# Substitutions in a minibinder against D-aminoacyl-tRNA deacylase

The binder covered a patch of *Yarrowia lipolytica* D-aminoacyl-tRNA deacylase made of one helix face and the strands and loops beside it. Along the helix, alanines and a leucine lay among charged and polar side chains, while the loops held both aspartates and valines.

Target sequence: MRAVIQRAKSGSVTVDSKIVSQISHGLVVLIGVGHEDTAEDVEKVANKIIKTKLWPSVDGAQQWKQSVLDVGGEVLCVSQFTLFAKVKKGQKPDFHNAAKGPQAKELYDQVLAKIQAALPEGRTVKDGVFGAMMDVALVNDGPVTIQYDTKNDK

Starting sequence of the 65-residue minibinder: AKVAFVVEEKTKSEARAAREARLAKYIAEEKKKGENYTPSNFSYDMLPFDDAEGETVYKIFAFLN

In silico complex, binder last:
Amino acid sequence: MRAVIQRAKSGSVTVDSKIVSQISHGLVVLIGVGHEDTAEDVEKVANKIIKTKLWPSVDGAQQWKQSVLDVGGEVLCVSQFTLFAKVKKGQKPDFHNAAKGPQAKELYDQVLAKIQAALPEGRTVKDGVFGAMMDVALVNDGPVTIQYDTKNDK
Amino acid sequence: AKVAFVVEEKTKSEARAAREARLAKYIAEEKKKGENYTPSNFSYDMLPFDDAEGETVYKIFAFLN
Repeated sequence: MRAVIQRAKSGSVTVDSKIVSQISHGLVVLIGVGHEDTAEDVEKVANKIIKTKLWPSVDGAQQWKQSVLDVGGEVLCVSQFTLFAKVKKGQKPDFHNAAKGPQAKELYDQVLAKIQAALPEGRTVKDGVFGAMMDVALVNDGPVTIQYDTKNDK
Repeated sequence: AKVAFVVEEKTKSEARAAREARLAKYIAEEKKKGENYTPSNFSYDMLPFDDAEGETVYKIFAFLN
């Protein structure tokens, strides 16, 4: 399972010119489900999103000391099968390692469930629309962008 | 808590009906693997989301405790 974790000052998803979800500050996360992914990969990705320390300390003196939970941030997840793109041949992307729609949706929704279970009461995970064409807007904060692949977790 | 399944429907009533159907299926499939779960082994969280039209849909997250 692949994720692109982005620290954000703001984020939103628009479908057909309507905002379907938005956050003030926190993480905008692109999630790609591979055809070999299982519940183990769901757990790994969800834990990386919640636990990774991407914010400075409370006093600002030290980098990489606070998680999204520590800073009271929100989490906006967006499904992104193109994280499995291979572009080595013919300049056309190849996505054969991505999961099929129903399998991908099931595991993607399980990532949302794991994130929600880790969020405090009154804070809800935010989502795009699975399989839709989406405009994803964000103000990247830093910038800070982390790539994570559960199959190459080094 | 392990995530057991997720259901999504356009109404709360339909989401609860889908949850009951998926729970029965999940318990039956896990019984084939030697697990004897009952409905009391599960907890649920229901959340609203927007669809492509901006209309509300409901997801129920099911956890095995």

Every structure and binding effect described here was computed rather than measured.

In the starting model, the binder's first and third strands lay against the target helix, and its second strand reached toward target V20 and D127. Each mutant was made from and compared with the baseline, meaning the best design up to that point.

## E53Y

With E53Y, the design was likely a poorer binder than the starting baseline. The glutamate, in a binder loop, had only grazed target K18, and the tyrosine mutant could not be placed with confidence. Losing a negative charge near that lysine may have mattered, although so faint a contact offered little evidence.

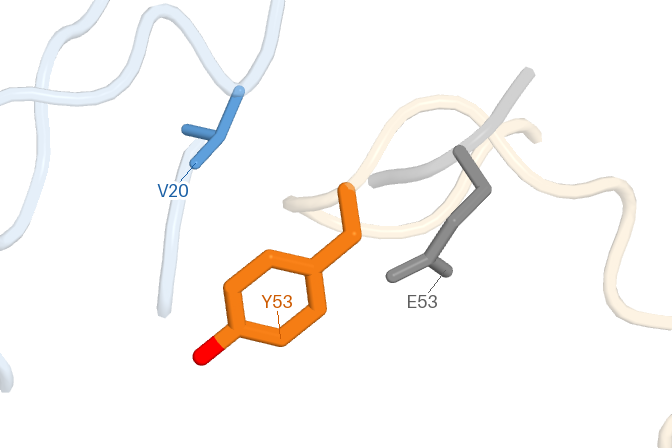
Binder E53Y near target V20, with the old binder laid onto the new pose, the old side chain in gray, the new one in orange and the target in blue. Only one of the repeated predictions is pictured each time, with dashes for its possible hydrogen bonds; the discussion ignores those that don't recur across predictions.

## V3Y

V3Y was predicted to make the design bind far worse. On the binder's first strand, valine had nestled against Q110, A113 and K114 of the target helix, whereas tyrosine yielded no reliable pose. A site that suited a small branched side chain probably lacked room for an aromatic ring.

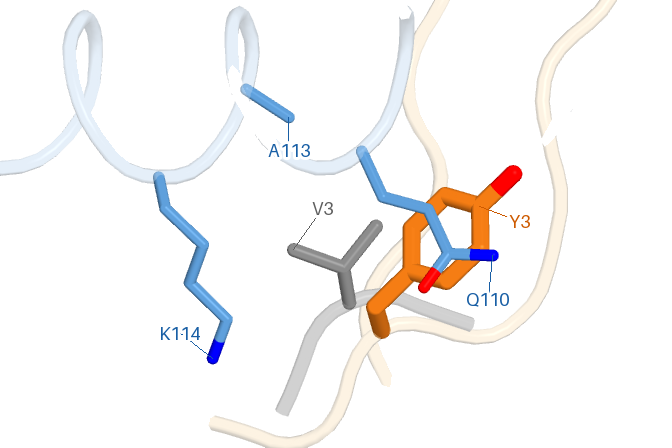
Binder V3Y with target Q110, A113 and K114.

## F49H

After F49H, the binder showed a large loss in predicted affinity. The second-strand phenylalanine had rested against target D127, and with histidine the binding geometry became uncertain. Histidine is also aromatic but smaller and more polar, suggesting that the broad nonpolar ring was what counted.

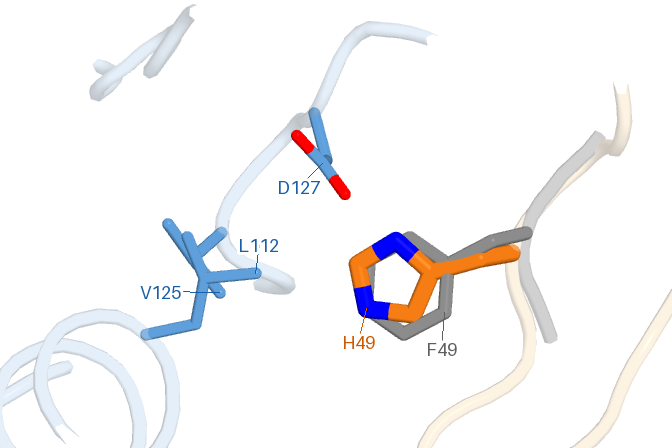
Binder F49H with target L112, V125 and D127.

## F63Y

The modelled F63Y complex was tighter than that of the baseline. On the binder's third strand, tyrosine preserved the phenylalanine's packing against target A113 and A117 and added a hydrogen bond to the A113 backbone. The hydroxyl plausibly helped by finding a partner without sacrificing the ring's contacts. F63Y was carried forward.

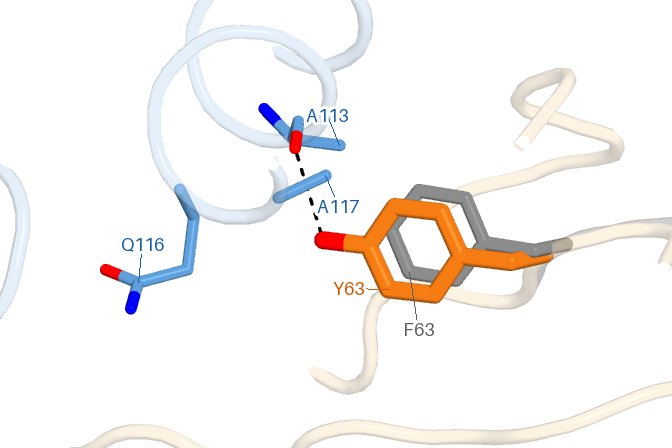
Binder F63Y with target A113, Q116 and A117.

## D45K

D45K likely gave a better binder than the F63Y baseline. The second-strand aspartate had scarcely reached target Q116, while the longer lysine packed against it. Either that packing or the change in charge could have been responsible, and this mutant alone could not separate them. The baseline became D45K/F63Y.

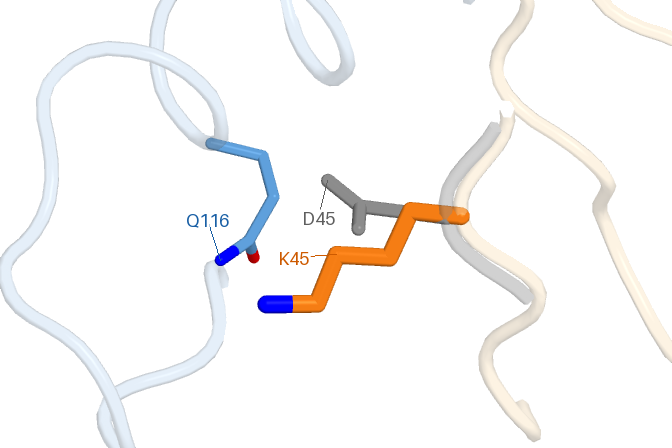
Binder D45K with target Q116.

## D50I

D50I made no appreciable difference to predicted binding. Like the aspartate it replaced on the binder's second strand, isoleucine lay against target V20, and it also reached target V129. The extra hydrophobic contact brought no evident benefit, so aspartate was retained.

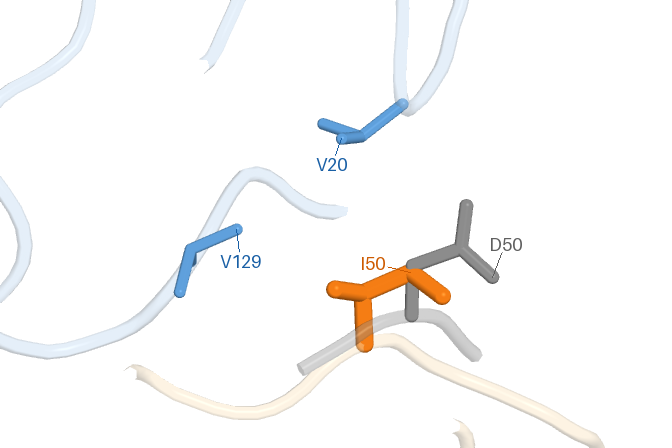
Binder D50I with target V20 and V129.

## A52L

After A52L, computed affinity stayed about level with the baseline. The binder's loop alanine had brushed target V15, D16 and V129, whereas leucine packed against target V129 and A132. Meanwhile, binder K45 lost its packing with target Q116. The changes may have offset each other or simply mattered little, and the substitution was not kept.

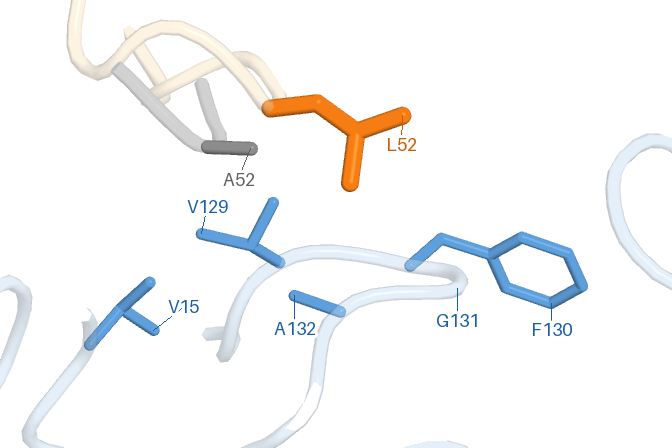
Binder A52L with target V15, V129, F130, G131 and A132.

## E20K

The E20K mutant was predicted to bind about as tightly as the baseline. Neither residue at this position in the binder's helix made a lasting contact with the target, consistent with a harmless charge reversal. A salt bridge appeared elsewhere, between binder K45 and target E121, but the baseline stood.

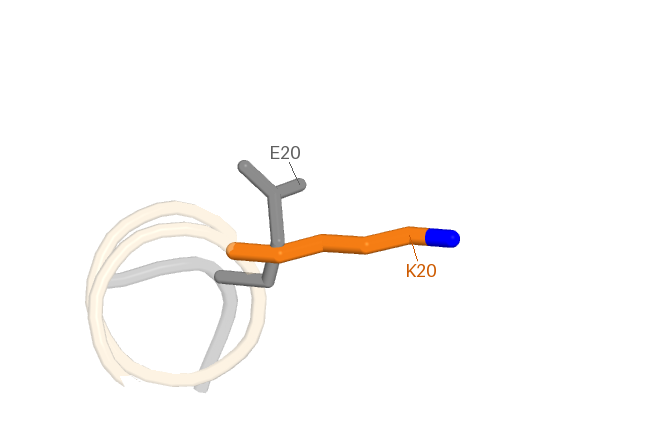
Binder E20K, with no target residue close enough to be drawn.

## K59D

K59D likely produced a far poorer binder than the baseline. From the binder's third strand, lysine had packed against target D109 and formed salt bridges with both D109 and D127, despite the like charge of target K105 nearby. The aspartate mutant had no dependable pose. An acid facing those target aspartates presumably turned attraction into repulsion.

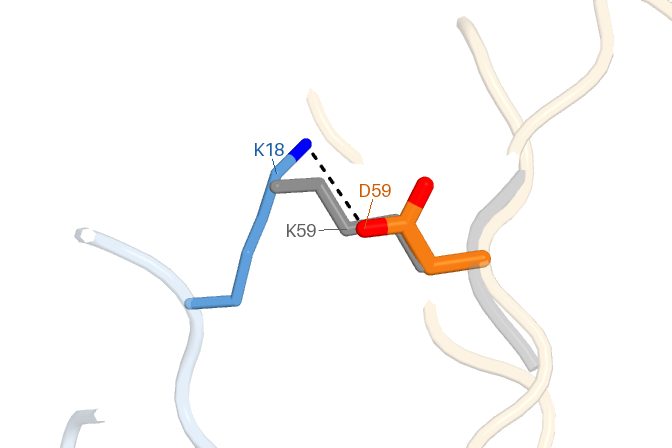
Binder K59D with target K18, the old binder laid onto the new pose.

## K45N

K45N left predicted binding essentially unchanged. On the binder's second strand, asparagine only skimmed target Q116, where lysine had packed. This suggested that the earlier gain from D45K came more from removing a negative charge than from adding a contact. Lysine stayed in the baseline.

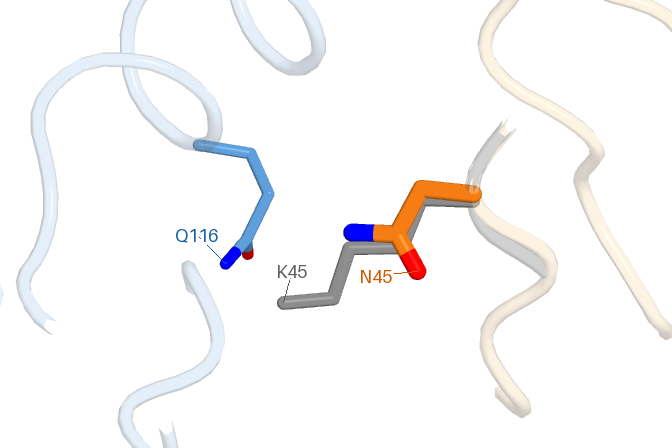
Binder K45N with target Q116.

## D50K

After D50K, the binder showed a gain in predicted affinity. Both aspartate and lysine leaned on target V20 from the second strand, so the contacts did not explain the result. Since neutral isoleucine had made no difference, the positive charge itself may have helped, perhaps through longer-range attraction to target acids such as D16 and D127. The baseline became D45K/D50K/F63Y.

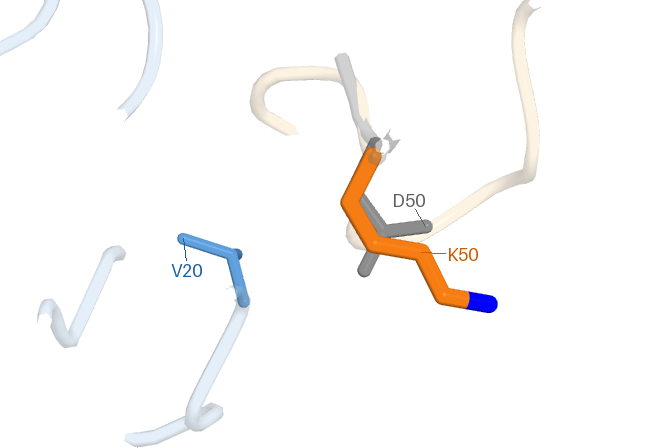
Binder D50K with target V20.

## Y63M

The modelled Y63M complex was slightly less tight than that of the baseline. Methionine on the binder's third strand made only glancing contact with target A113 and A117 and lacked the tyrosine's hydrogen bond to the A113 backbone. A flexible nonpolar chain seemed an imperfect stand-in for the ring and its hydroxyl, and tyrosine remained.

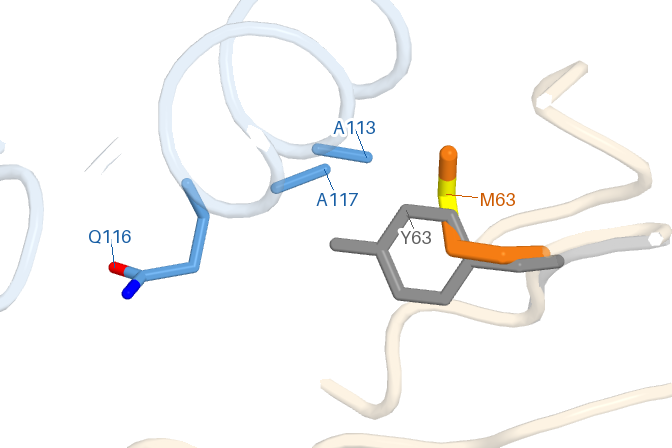
Binder Y63M with target A113, Q116 and A117.

## K50F

With K50F, the design was likely a far poorer binder than the baseline. The second-strand lysine had rested on target V20, but no trustworthy pose emerged for phenylalanine. Losing the positive charge seemed insufficient as an explanation, because aspartate and isoleucine had both been accommodated here. The rigid, bulky ring may not have fitted.

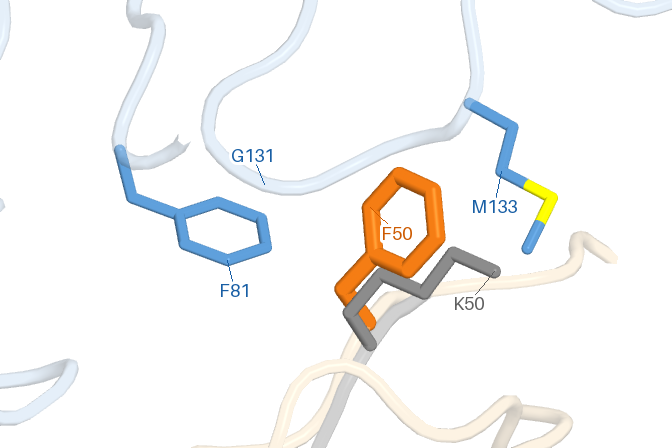
Binder K50F with target F81, G131 and M133, the old binder laid onto the new pose.

## E53D

E53D was predicted to leave binding much as it was. Where the binder's loop glutamate had lightly touched target K18, aspartate made a backbone hydrogen bond to it. Together with E53Y, this suggested that the loop accepted a shorter acid more readily than a large aromatic residue. Glutamate was retained.

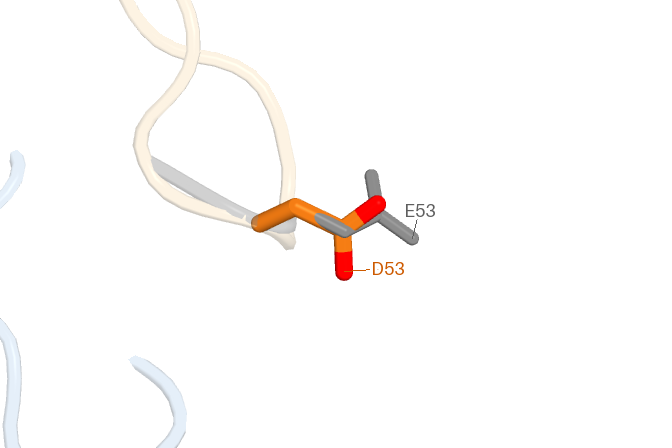
Binder E53D, with no target residue near enough to be shown.

## A1W

After A1W, computed affinity roughly matched the baseline. At the binder's N terminus, alanine's backbone hydrogen bond to target K114 gave way to tryptophan packing against target K114 and A117. Binder K59 also lost its packing with target D109. The chain end apparently had room for bulk but gained nothing overall, and the substitution was not adopted.

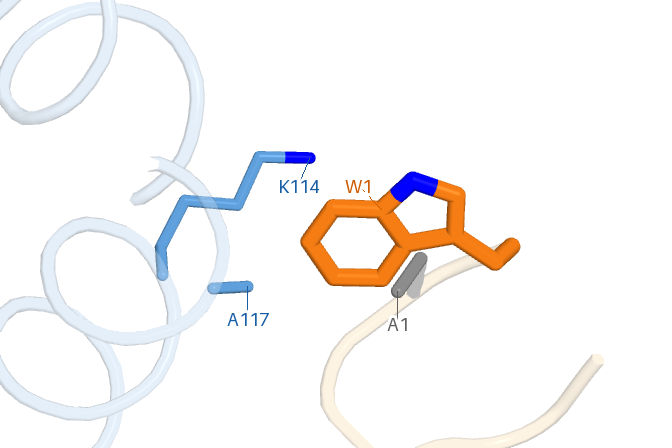
Binder A1W with target K114 and A117.

## F49K

The F49K mutant was predicted to bind far less tightly than the baseline. In place of phenylalanine's packing against target D127, the second-strand lysine formed a salt bridge with that residue and a hydrogen bond to the backbone of target G128.

Elsewhere, binder F61 gained contact with target V125, while binder K59 stopped packing against target D109. Binder E8 lost its salt bridge with target K105, along with its unfavorable closeness to target D109. As histidine had also fared poorly at position 49, the likeliest reading was that polar interactions could not replace the nonpolar ring.

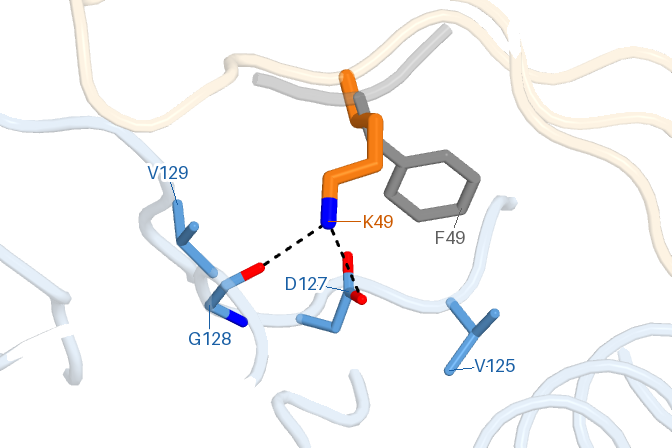
Binder F49K with target V125, D127, G128 and V129.

## The final design

The best design of the series carried D45K/D50K/F63Y. It was predicted to bind far better than the starting sequence, and its interface was modelled with confidence.

Final sequence: AKVAFVVEEKTKSEARAAREARLAKYIAEEKKKGENYTPSNFSYKMLPFKDAEGETVYKIFAYLN

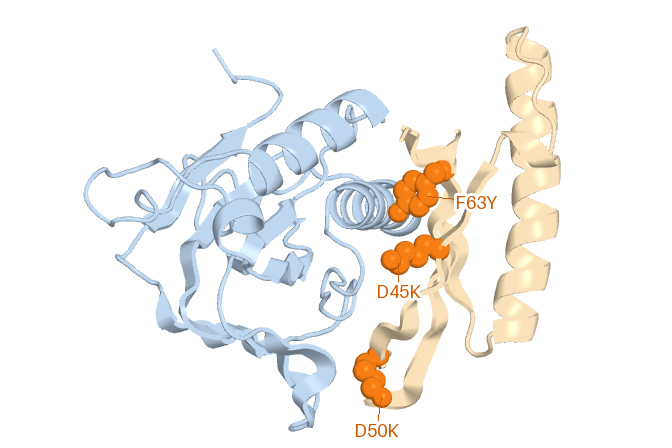
The whole final complex, with the target in pale blue, the binder in pale orange and the side chains that differ from the start as orange spheres.

## What this target wants from a binder

The predictions favored a binder whose strands presented a compact V3 to the target helix, a nonpolar F49 ring beside target D127, and a positive K59 between target D109 and D127. Binder V6, E8, L47 and F61 also lined the interface, although none was varied.

At binder position 63, the models preferred tyrosine, which combined packing with a hydrogen bond to the target backbone. They favored lysine at position 50, and either lysine or asparagine over aspartate at 45. Larger hydrophobic residues at 1 and 52, a charge reversal at 20 and a shorter acid at 53 were tolerated without predicted benefit.

The predictions argued against bulky aromatics at binder positions 3, 50 and 53, an acid at 59, and polar replacements for F49, even one that formed a new salt bridge with the target.